The target was the bacterial molybdopterin synthase sulfur carrier subunit.

Target sequence: MQILYFAWVREQVGTAAEDLDLDPPGAATVGALIDLLRARSPRHAQALADRGRLRIAVNQDFATDETPVRPGDEIAIFPPVTGG

Starting minibinder sequence: SLLERKVRKLAGLLKFFTREMSGEFARMFKKLLKKLENGEFTVYETAEQFILILIKVIFKYKKEGSKESKEAVKVLLQYVDLVIAIEDEKEND

Predicted structure:
Amino acid sequence: MQILYFAWVREQVGTAAEDLDLDPPGAATVGALIDLLRARSPRHAQALADRGRLRIAVNQDFATDETPVRPGDEIAIFPPVTGG
Amino acid sequence: SLLERKVRKLAGLLKFFTREMSGEFARMFKKLLKKLENGEFTVYETAEQFILILIKVIFKYKKEGSKESKEAVKVLLQYVDLVIAIEDEKEND
Repeated sequence: MQILYFAWVREQVGTAAEDLDLDPPGAATVGALIDLLRARSPRHAQALADRGRLRIAVNQDFATDETPVRPGDEIAIFPPVTGG
Repeated sequence: SLLERKVRKLAGLLKFFTREMSGEFARMFKKLLKKLENGEFTVYETAEQFILILIKVIFKYKKEGSKESKEAVKVLLQYVDLVIAIEDEKEND
């Protein structure tokens, strides 16, 4: 799975891109993925702390916390454009 | 007005990408431009779809992995940031 970060999210995480292996059972949904990413480092925890400040796309479609994620998925995390 | 300014900026960027890209991506940007210009999409809806298309281009170039593709990815990341910033603009910025 590949993850991209944009705008202030990229600046806080400290990288624009990460690869994450989902073969270990630990993230089946976007919500679980966010929890897993928060645990990677203090920077991740800070950047991803407030779900209301994040917009998430899975395979170029906007996702909810319940959206399934699978190995090879393309994830983008960025600020919402209008709080939506 | 602020709304008209956001429309002009997004339209200008969409025209730029329609011209700079080719094939399927150019058609996607052109179709989105038409929806903005004909009022079918709001500024918000246009910005969201623009971001999704740019992300699709970014992932395609990441898979290619050439020197040129890697440089294009760096530029495209900044364009996603720009689209986010245009939509977030406030009066008298």

All structures and binding changes were computed from predicted interfaces, not measured.

## Round 1: Leu52→Ile + Asp81→Trp

In the starting binder, the first working design, Leu52 on helix 3 lay against target Gln60 and Phe62. Asp81 on helix 4 touched target Ala7, hydrogen-bonded to its backbone and formed a salt bridge with target Arg10.

Against the working design, predicted binding was far weaker, and the pair was dropped. No reliable pose emerged. Tryptophan cannot replace aspartate's charge, and isoleucine branches closer to the backbone than leucine, so either substitution could have contributed.

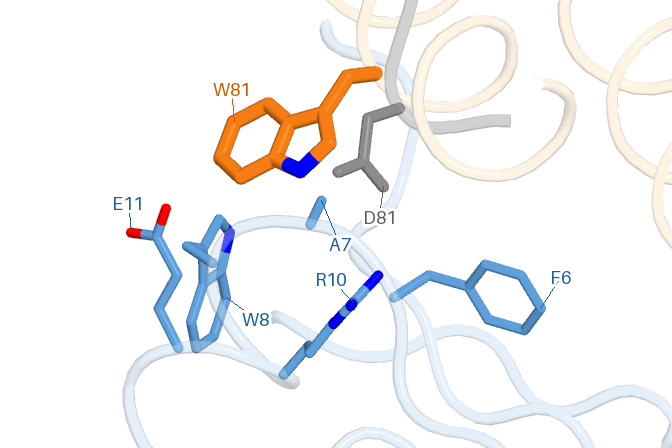
Asp81→Trp near target Ala7 and Arg10, with the old side chain gray, the new one orange and target residues blue. These views use one predicted model apiece and draw its polar contacts as dashes; some don't hold up in repeat predictions, and the text doesn't count them.

## Round 2: Tyr44→Phe + Leu52→Gly

Binder Tyr44 on helix 3 rested on target Val81 and Thr82, while Leu52 met target Gln60 and Phe62.

In this variant, the modelled association was much weaker than in the working design, and the binder could not be placed with confidence. Phenylalanine removes only a hydroxyl, whereas glycine removes a whole side chain and loosens helices, making it the likelier suspect.

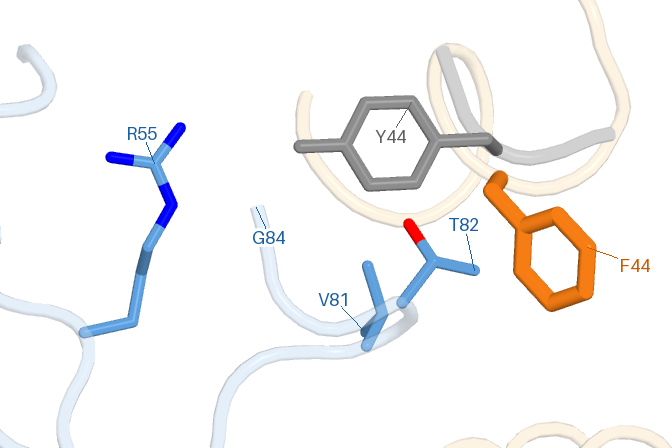
Tyr44→Phe, laid onto the working design's pose, near target Val81 and Thr82.

## Round 3: Ile58→Val + Lys62→Gln

Farther along helix 3, binder Ile58 touched target Leu4 and Phe6, and Lys62 also leaned on target Leu4.

The pair was predicted to be worse than the working design and was not kept. Val58 reached only target Leu4, and Gln62 merely grazed target Gln2 and Leu4. Binder Glu48 lost target Val81, though binder Glu87 gained a hydrogen bond to the backbone of target Gly83. The shorter side chains probably covered the target's strand surface less well.

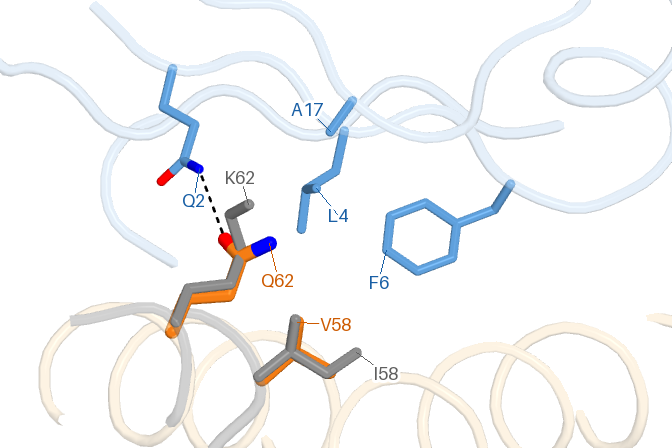
Ile58→Val + Lys62→Gln near target Gln2, Leu4 and Phe6.

## Round 4: Tyr44→Lys + Phe59→Arg

Binder Phe59 on helix 3 lay across target Gln2, Leu4 and Glu74, and Tyr44 contacted target Val81 and Thr82.

Summed up briefly, the prediction was far worse, with no dependable pose. Arginine might in principle pair with target Glu74, but it may have been a poor replacement for a nonpolar ring beside target Leu4. Its effect could not be separated from the lysine's.

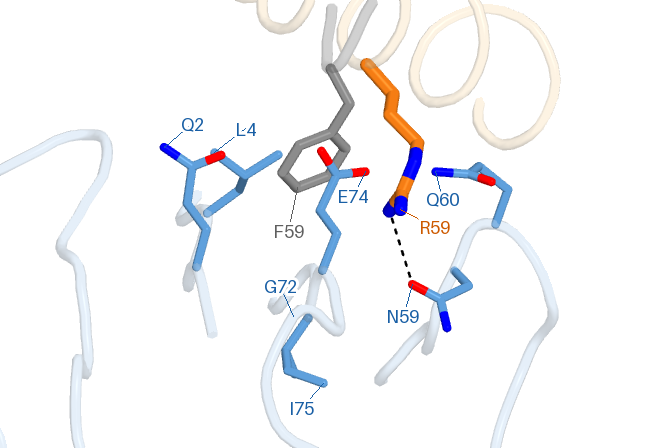
Phe59→Arg near target Gln2, Leu4 and Glu74.

## Round 5: Tyr44→Gln + Ile84→Glu

Binder Ile84 on helix 4 sat against target Phe78, and Tyr44 against target Val81 and Thr82.

This variant was expected to bind far worse than the working design, and its placement was uncertain. Pressing a carboxylate against an aromatic ring would strip away water without offering a partner charge, a plausible cost, although Glu84 was not tested alone.

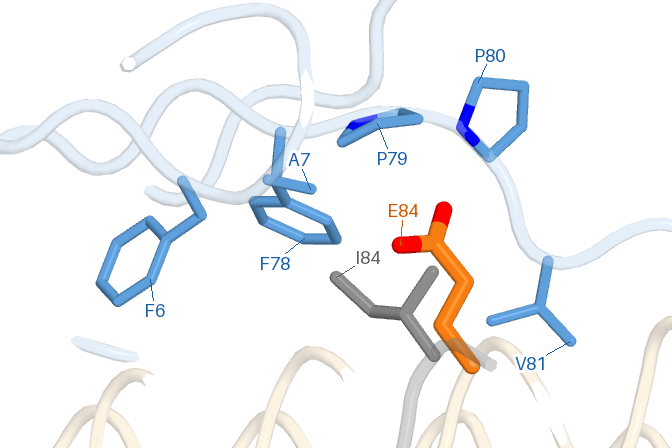
Ile84→Glu near target Phe78, Pro79 and Val81.

## Round 6: Tyr44→Glu + Phe59→Ala

Both substitutions removed binder rings: Tyr44 from target Val81 and Thr82, and Phe59 from target Gln2, Leu4 and Glu74.

The computed effect on binding was strongly unfavorable, and no trustworthy pose resulted. Alanine was probably too small to cover the patch beneath Phe59, while the glutamate's share remained unknown.

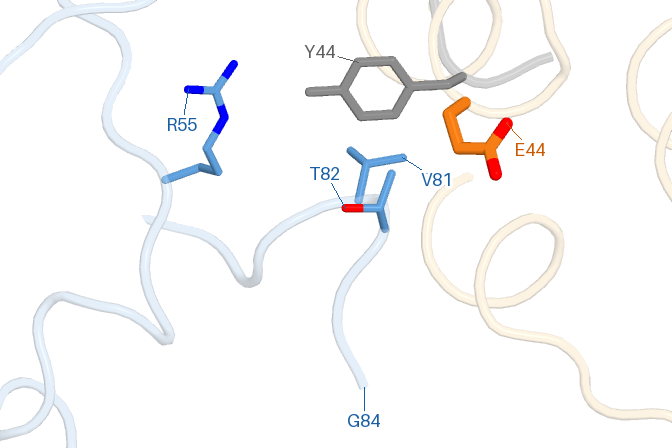
Tyr44→Glu near target Arg55, Val81 and Thr82.

## Round 7: Asp88→Gln

Binder Asp88 on helix 4 had no consistent contact with the target.

Compared with the working design, predicted binding was about equivalent, so the substitution was not adopted. Gln88 hydrogen-bonded to the backbone of target Pro80 and touched target Val81. An exposed hydrogen bond largely replaces one with water, which may explain the lack of benefit.

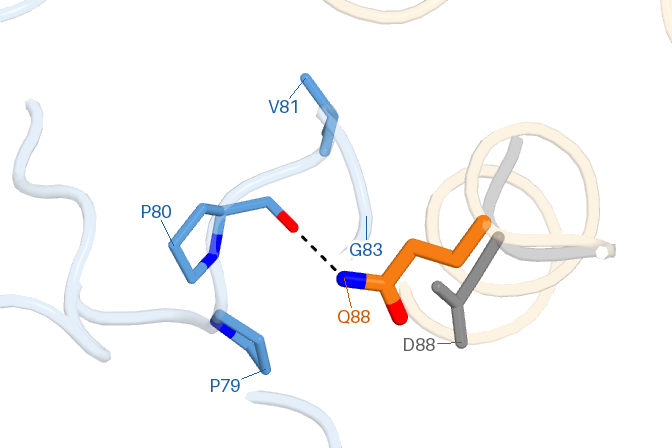
Asp88→Gln near target Pro80 and Val81.

## Round 8: Leu52→His

Binder Leu52, the neighbor of target Gln60 and Phe62, was changed on its own.

With histidine, the modelled hold on the target was far weaker than the working design's, and no convincing pose was found. This site apparently preferred leucine's shape and nonpolar surface to a polar ring, which would also fit the isoleucine and glycine results.

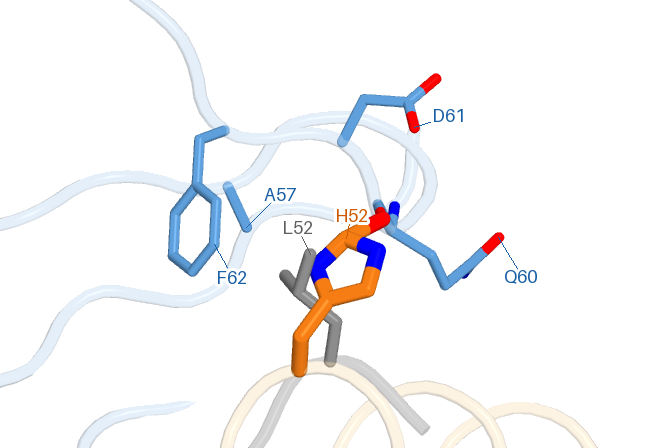
Leu52→His near target Gln60 and Phe62.

## Round 9: Leu77→Ser + Asp88→Gln

On binder helix 4, Leu77 touched target Phe6, while Asp88 had no steady partner.

Relative to the working design, the prediction was better, and both substitutions were carried forward. Ser77 still touched target Phe6, and Gln88 again bonded to the backbone of target Pro80. Since Gln88 alone had been neutral, the serine appeared to make the difference, by itself or in combination. It may have eased crowding, but the contacts did not show why it helped.

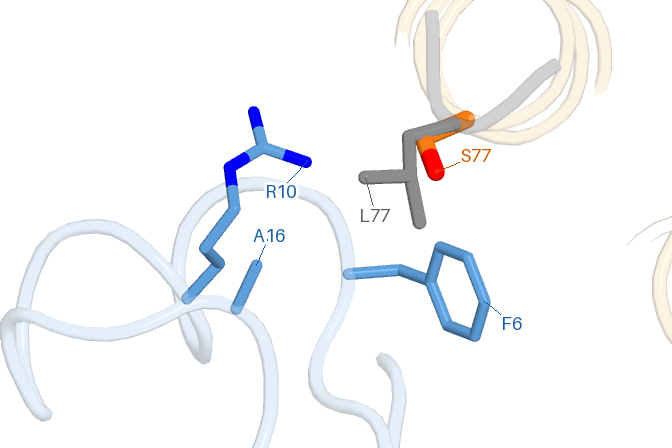
Leu77→Ser near target Phe6 and Arg10.

## Round 10: Leu52→Lys + Lys62→Arg

In the new working design, Leu52 still met target Gln60 and Phe62, and Lys62 met target Leu4.

The computed verdict was far worse. Lys52 kept target Phe62 but lost Gln60, while Arg62 stayed on target Leu4 and hydrogen-bonded to target Gln2. Given the histidine result, a charge in place of Leu52 was the more probable cause.

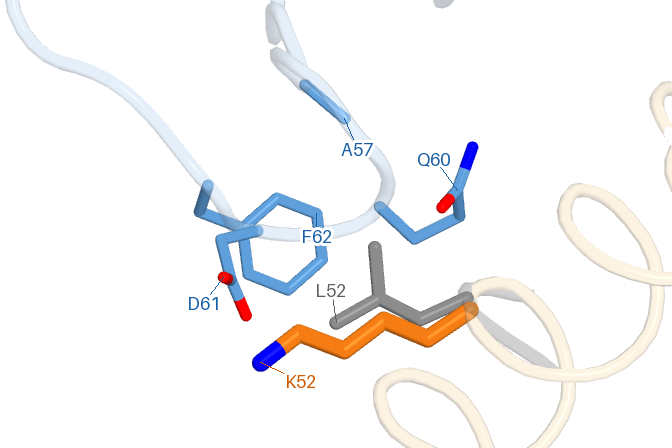
Leu52→Lys near target Gln60 and Phe62.

## Round 11: Phe59→Lys + Ser77→Glu

Binder Phe59 lay on target Leu4 and Glu74, and Ser77 on target Phe6.

This interface was predicted to bind far worse, and no reliable pose was available to inspect. Both substitutions put charges beside nonpolar target side chains, so either could have disrupted packing.

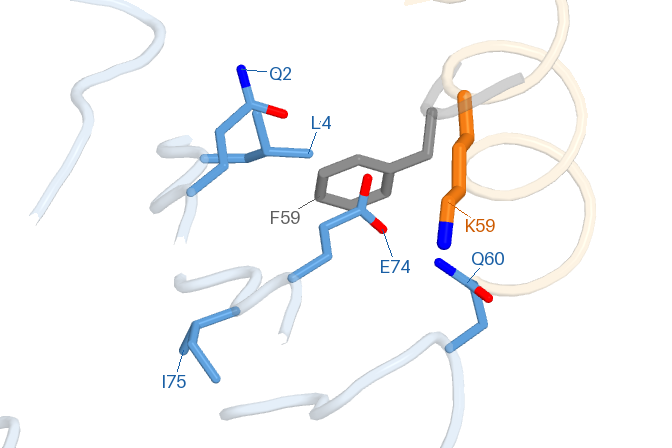
Phe59→Lys near target Leu4 and Glu74.

## Round 12: Ala47→Met + Lys56→Leu

On binder helix 3, Ala47 made no lasting contact, and Lys56 rested against target Gln60.

The modelled effect on binding was roughly neutral, and the working design stayed. Met47 found no steady partner, Leu56 kept the contact with target Gln60, and binder Gln88 lost its hydrogen bond to target Pro80. Lys56 may therefore have contributed through its carbon chain more than its charge.

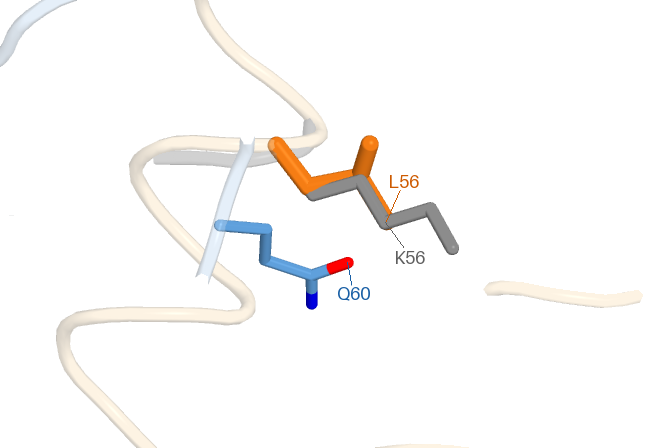
Lys56→Leu near target Gln60.

## Round 13: Ile55→Leu + Asp81→Phe

Binder Ile55 on helix 3 nestled among target Phe6, Ala76 and Phe78. Asp81 held the backbone of target Ala7 and paired with target Arg10.

Beside the working design, this pair was predicted to be far weaker. Leu55 kept target Phe6 and Ala76 but traded Phe78 for Gln60. Phe81 touched target Ala7 without the hydrogen bond or salt bridge. Binder Leu52 gained target Asp61, and binder Phe59 gained target Gln60, apparently too little to compensate. Losing the aspartate's polar bonds could explain both this round and the first, though neither isolated it.

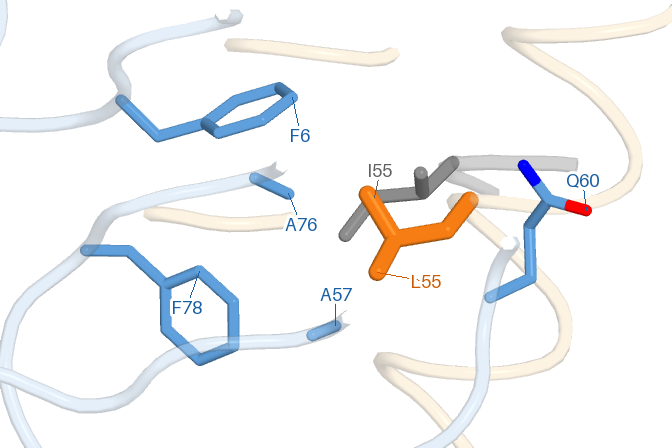
Ile55→Leu near target Phe6, Gln60, Ala76 and Phe78.

## Round 14: Val7→Lys + Tyr44→Ser

Binder Val7 on helix 1 had no regular target contact, and Tyr44 lay on target Val81 and Thr82.

In this variant, computed binding was stronger than in the working design, and both substitutions were kept. Lys7 stayed clear of the target, and Ser44 only brushed target Thr82, so the contacts did not explain the gain or assign it to either. The tyrosine was evidently dispensable here, suggesting that earlier pairs involving position 44 may have suffered from their other substitution.

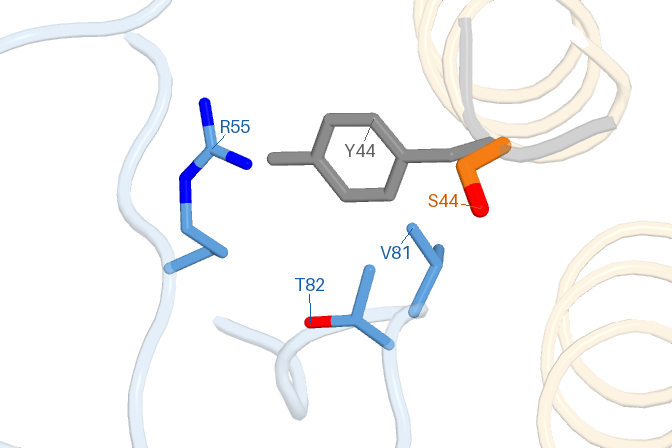
Tyr44→Ser near target Val81 and Thr82.

## Round 15: Glu87→Ala

Binder Glu87 on helix 4 leaned against target Val81.

The alanine variant was expected to bind better and became the working design. Ala87 kept that contact, and binder Ile84 gained one with target Pro79. A small, uncharged side chain probably suited the nonpolar valine and let the helix settle against the target's loop.

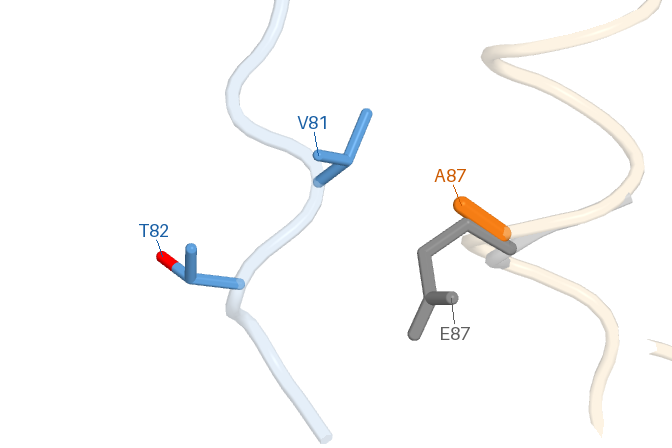
Glu87→Ala near target Val81 and Thr82.

## Round 16: Ala47→Tyr + Phe59→Asn

Binder Ala47 just grazed target Val81, while Phe59 spanned target Gln2, Leu4 and Glu74.

In short, the prediction was far worse. Tyr47 made no steady contact. Asn59 touched and hydrogen-bonded to target Glu74 but lost target Gln2 and Leu4. The missing ring was the likely problem: every variant lacking it fared poorly, although each carried a second substitution.

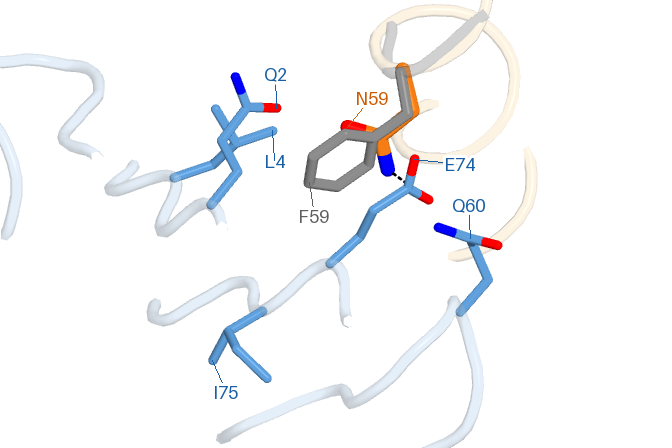
Phe59→Asn near target Gln2, Leu4 and Glu74.

## Round 17: Lys62→Leu

Binder Lys62 lay against target Leu4.

The substitution was about neutral for predicted binding, so lysine was retained. Leu62 made the same contact, suggesting that this position needed some hydrocarbon reach but no positive charge.

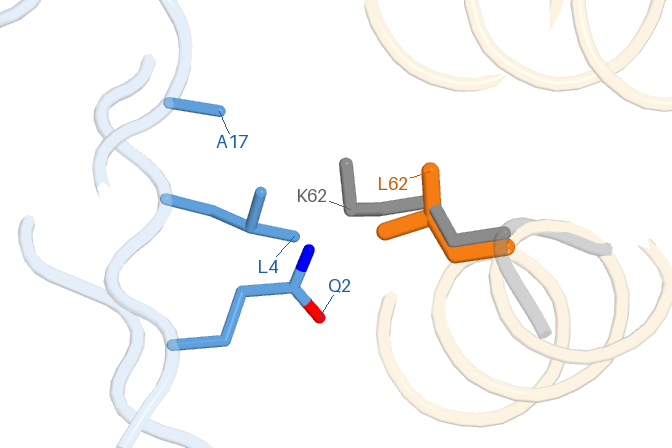
Lys62→Leu near target Gln2, Leu4 and Ala17.

## The best design

The round 15 design ranked highest, combining Val7→Lys + Tyr44→Ser + Leu77→Ser + Glu87→Ala + Asp88→Gln. It was predicted to bind far better than the start, with a confidently modelled interface.

Final sequence: SLLERKKRKLAGLLKFFTREMSGEFARMFKKLLKKLENGEFTVSETAEQFILILIKVIFKYKKEGSKESKEAVKVLSQYVDLVIAIAQEKEND

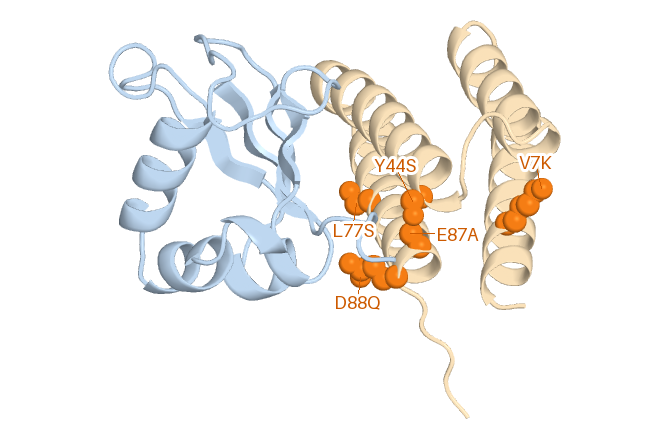
The final complex, with the target pale blue, the binder pale orange and side chains that differ from the start as orange spheres.

## What this target wanted

The predictions favored a nonpolar core on binder helices 3 and 4. Ile51, Ile55, Ile58, Val80 and Ile84 together covered target Phe6 and Phe78, Leu52 met target Gln60 and Phe62, and the Phe59 ring spanned target Gln2, Leu4 and Glu74. The case for leucine at 52 was the most direct, since the others were changed only in pairs or never.

Around that core, the favored designs kept complementary charges: binder Asp81 with target Arg10 and the Ala7 backbone, and the untested binder Glu48 and Lys63 with target Arg55 and Glu74, respectively. Small side chains were preferred at binder positions 77 and 87, serine was acceptable at 44, and either lysine or leucine served at 56 and 62.

The predictions argued against shrinking core side chains, putting polar or charged groups in their place, or replacing binder Asp81 with an aromatic residue. An added hydrogen bond did not make up for lost core packing.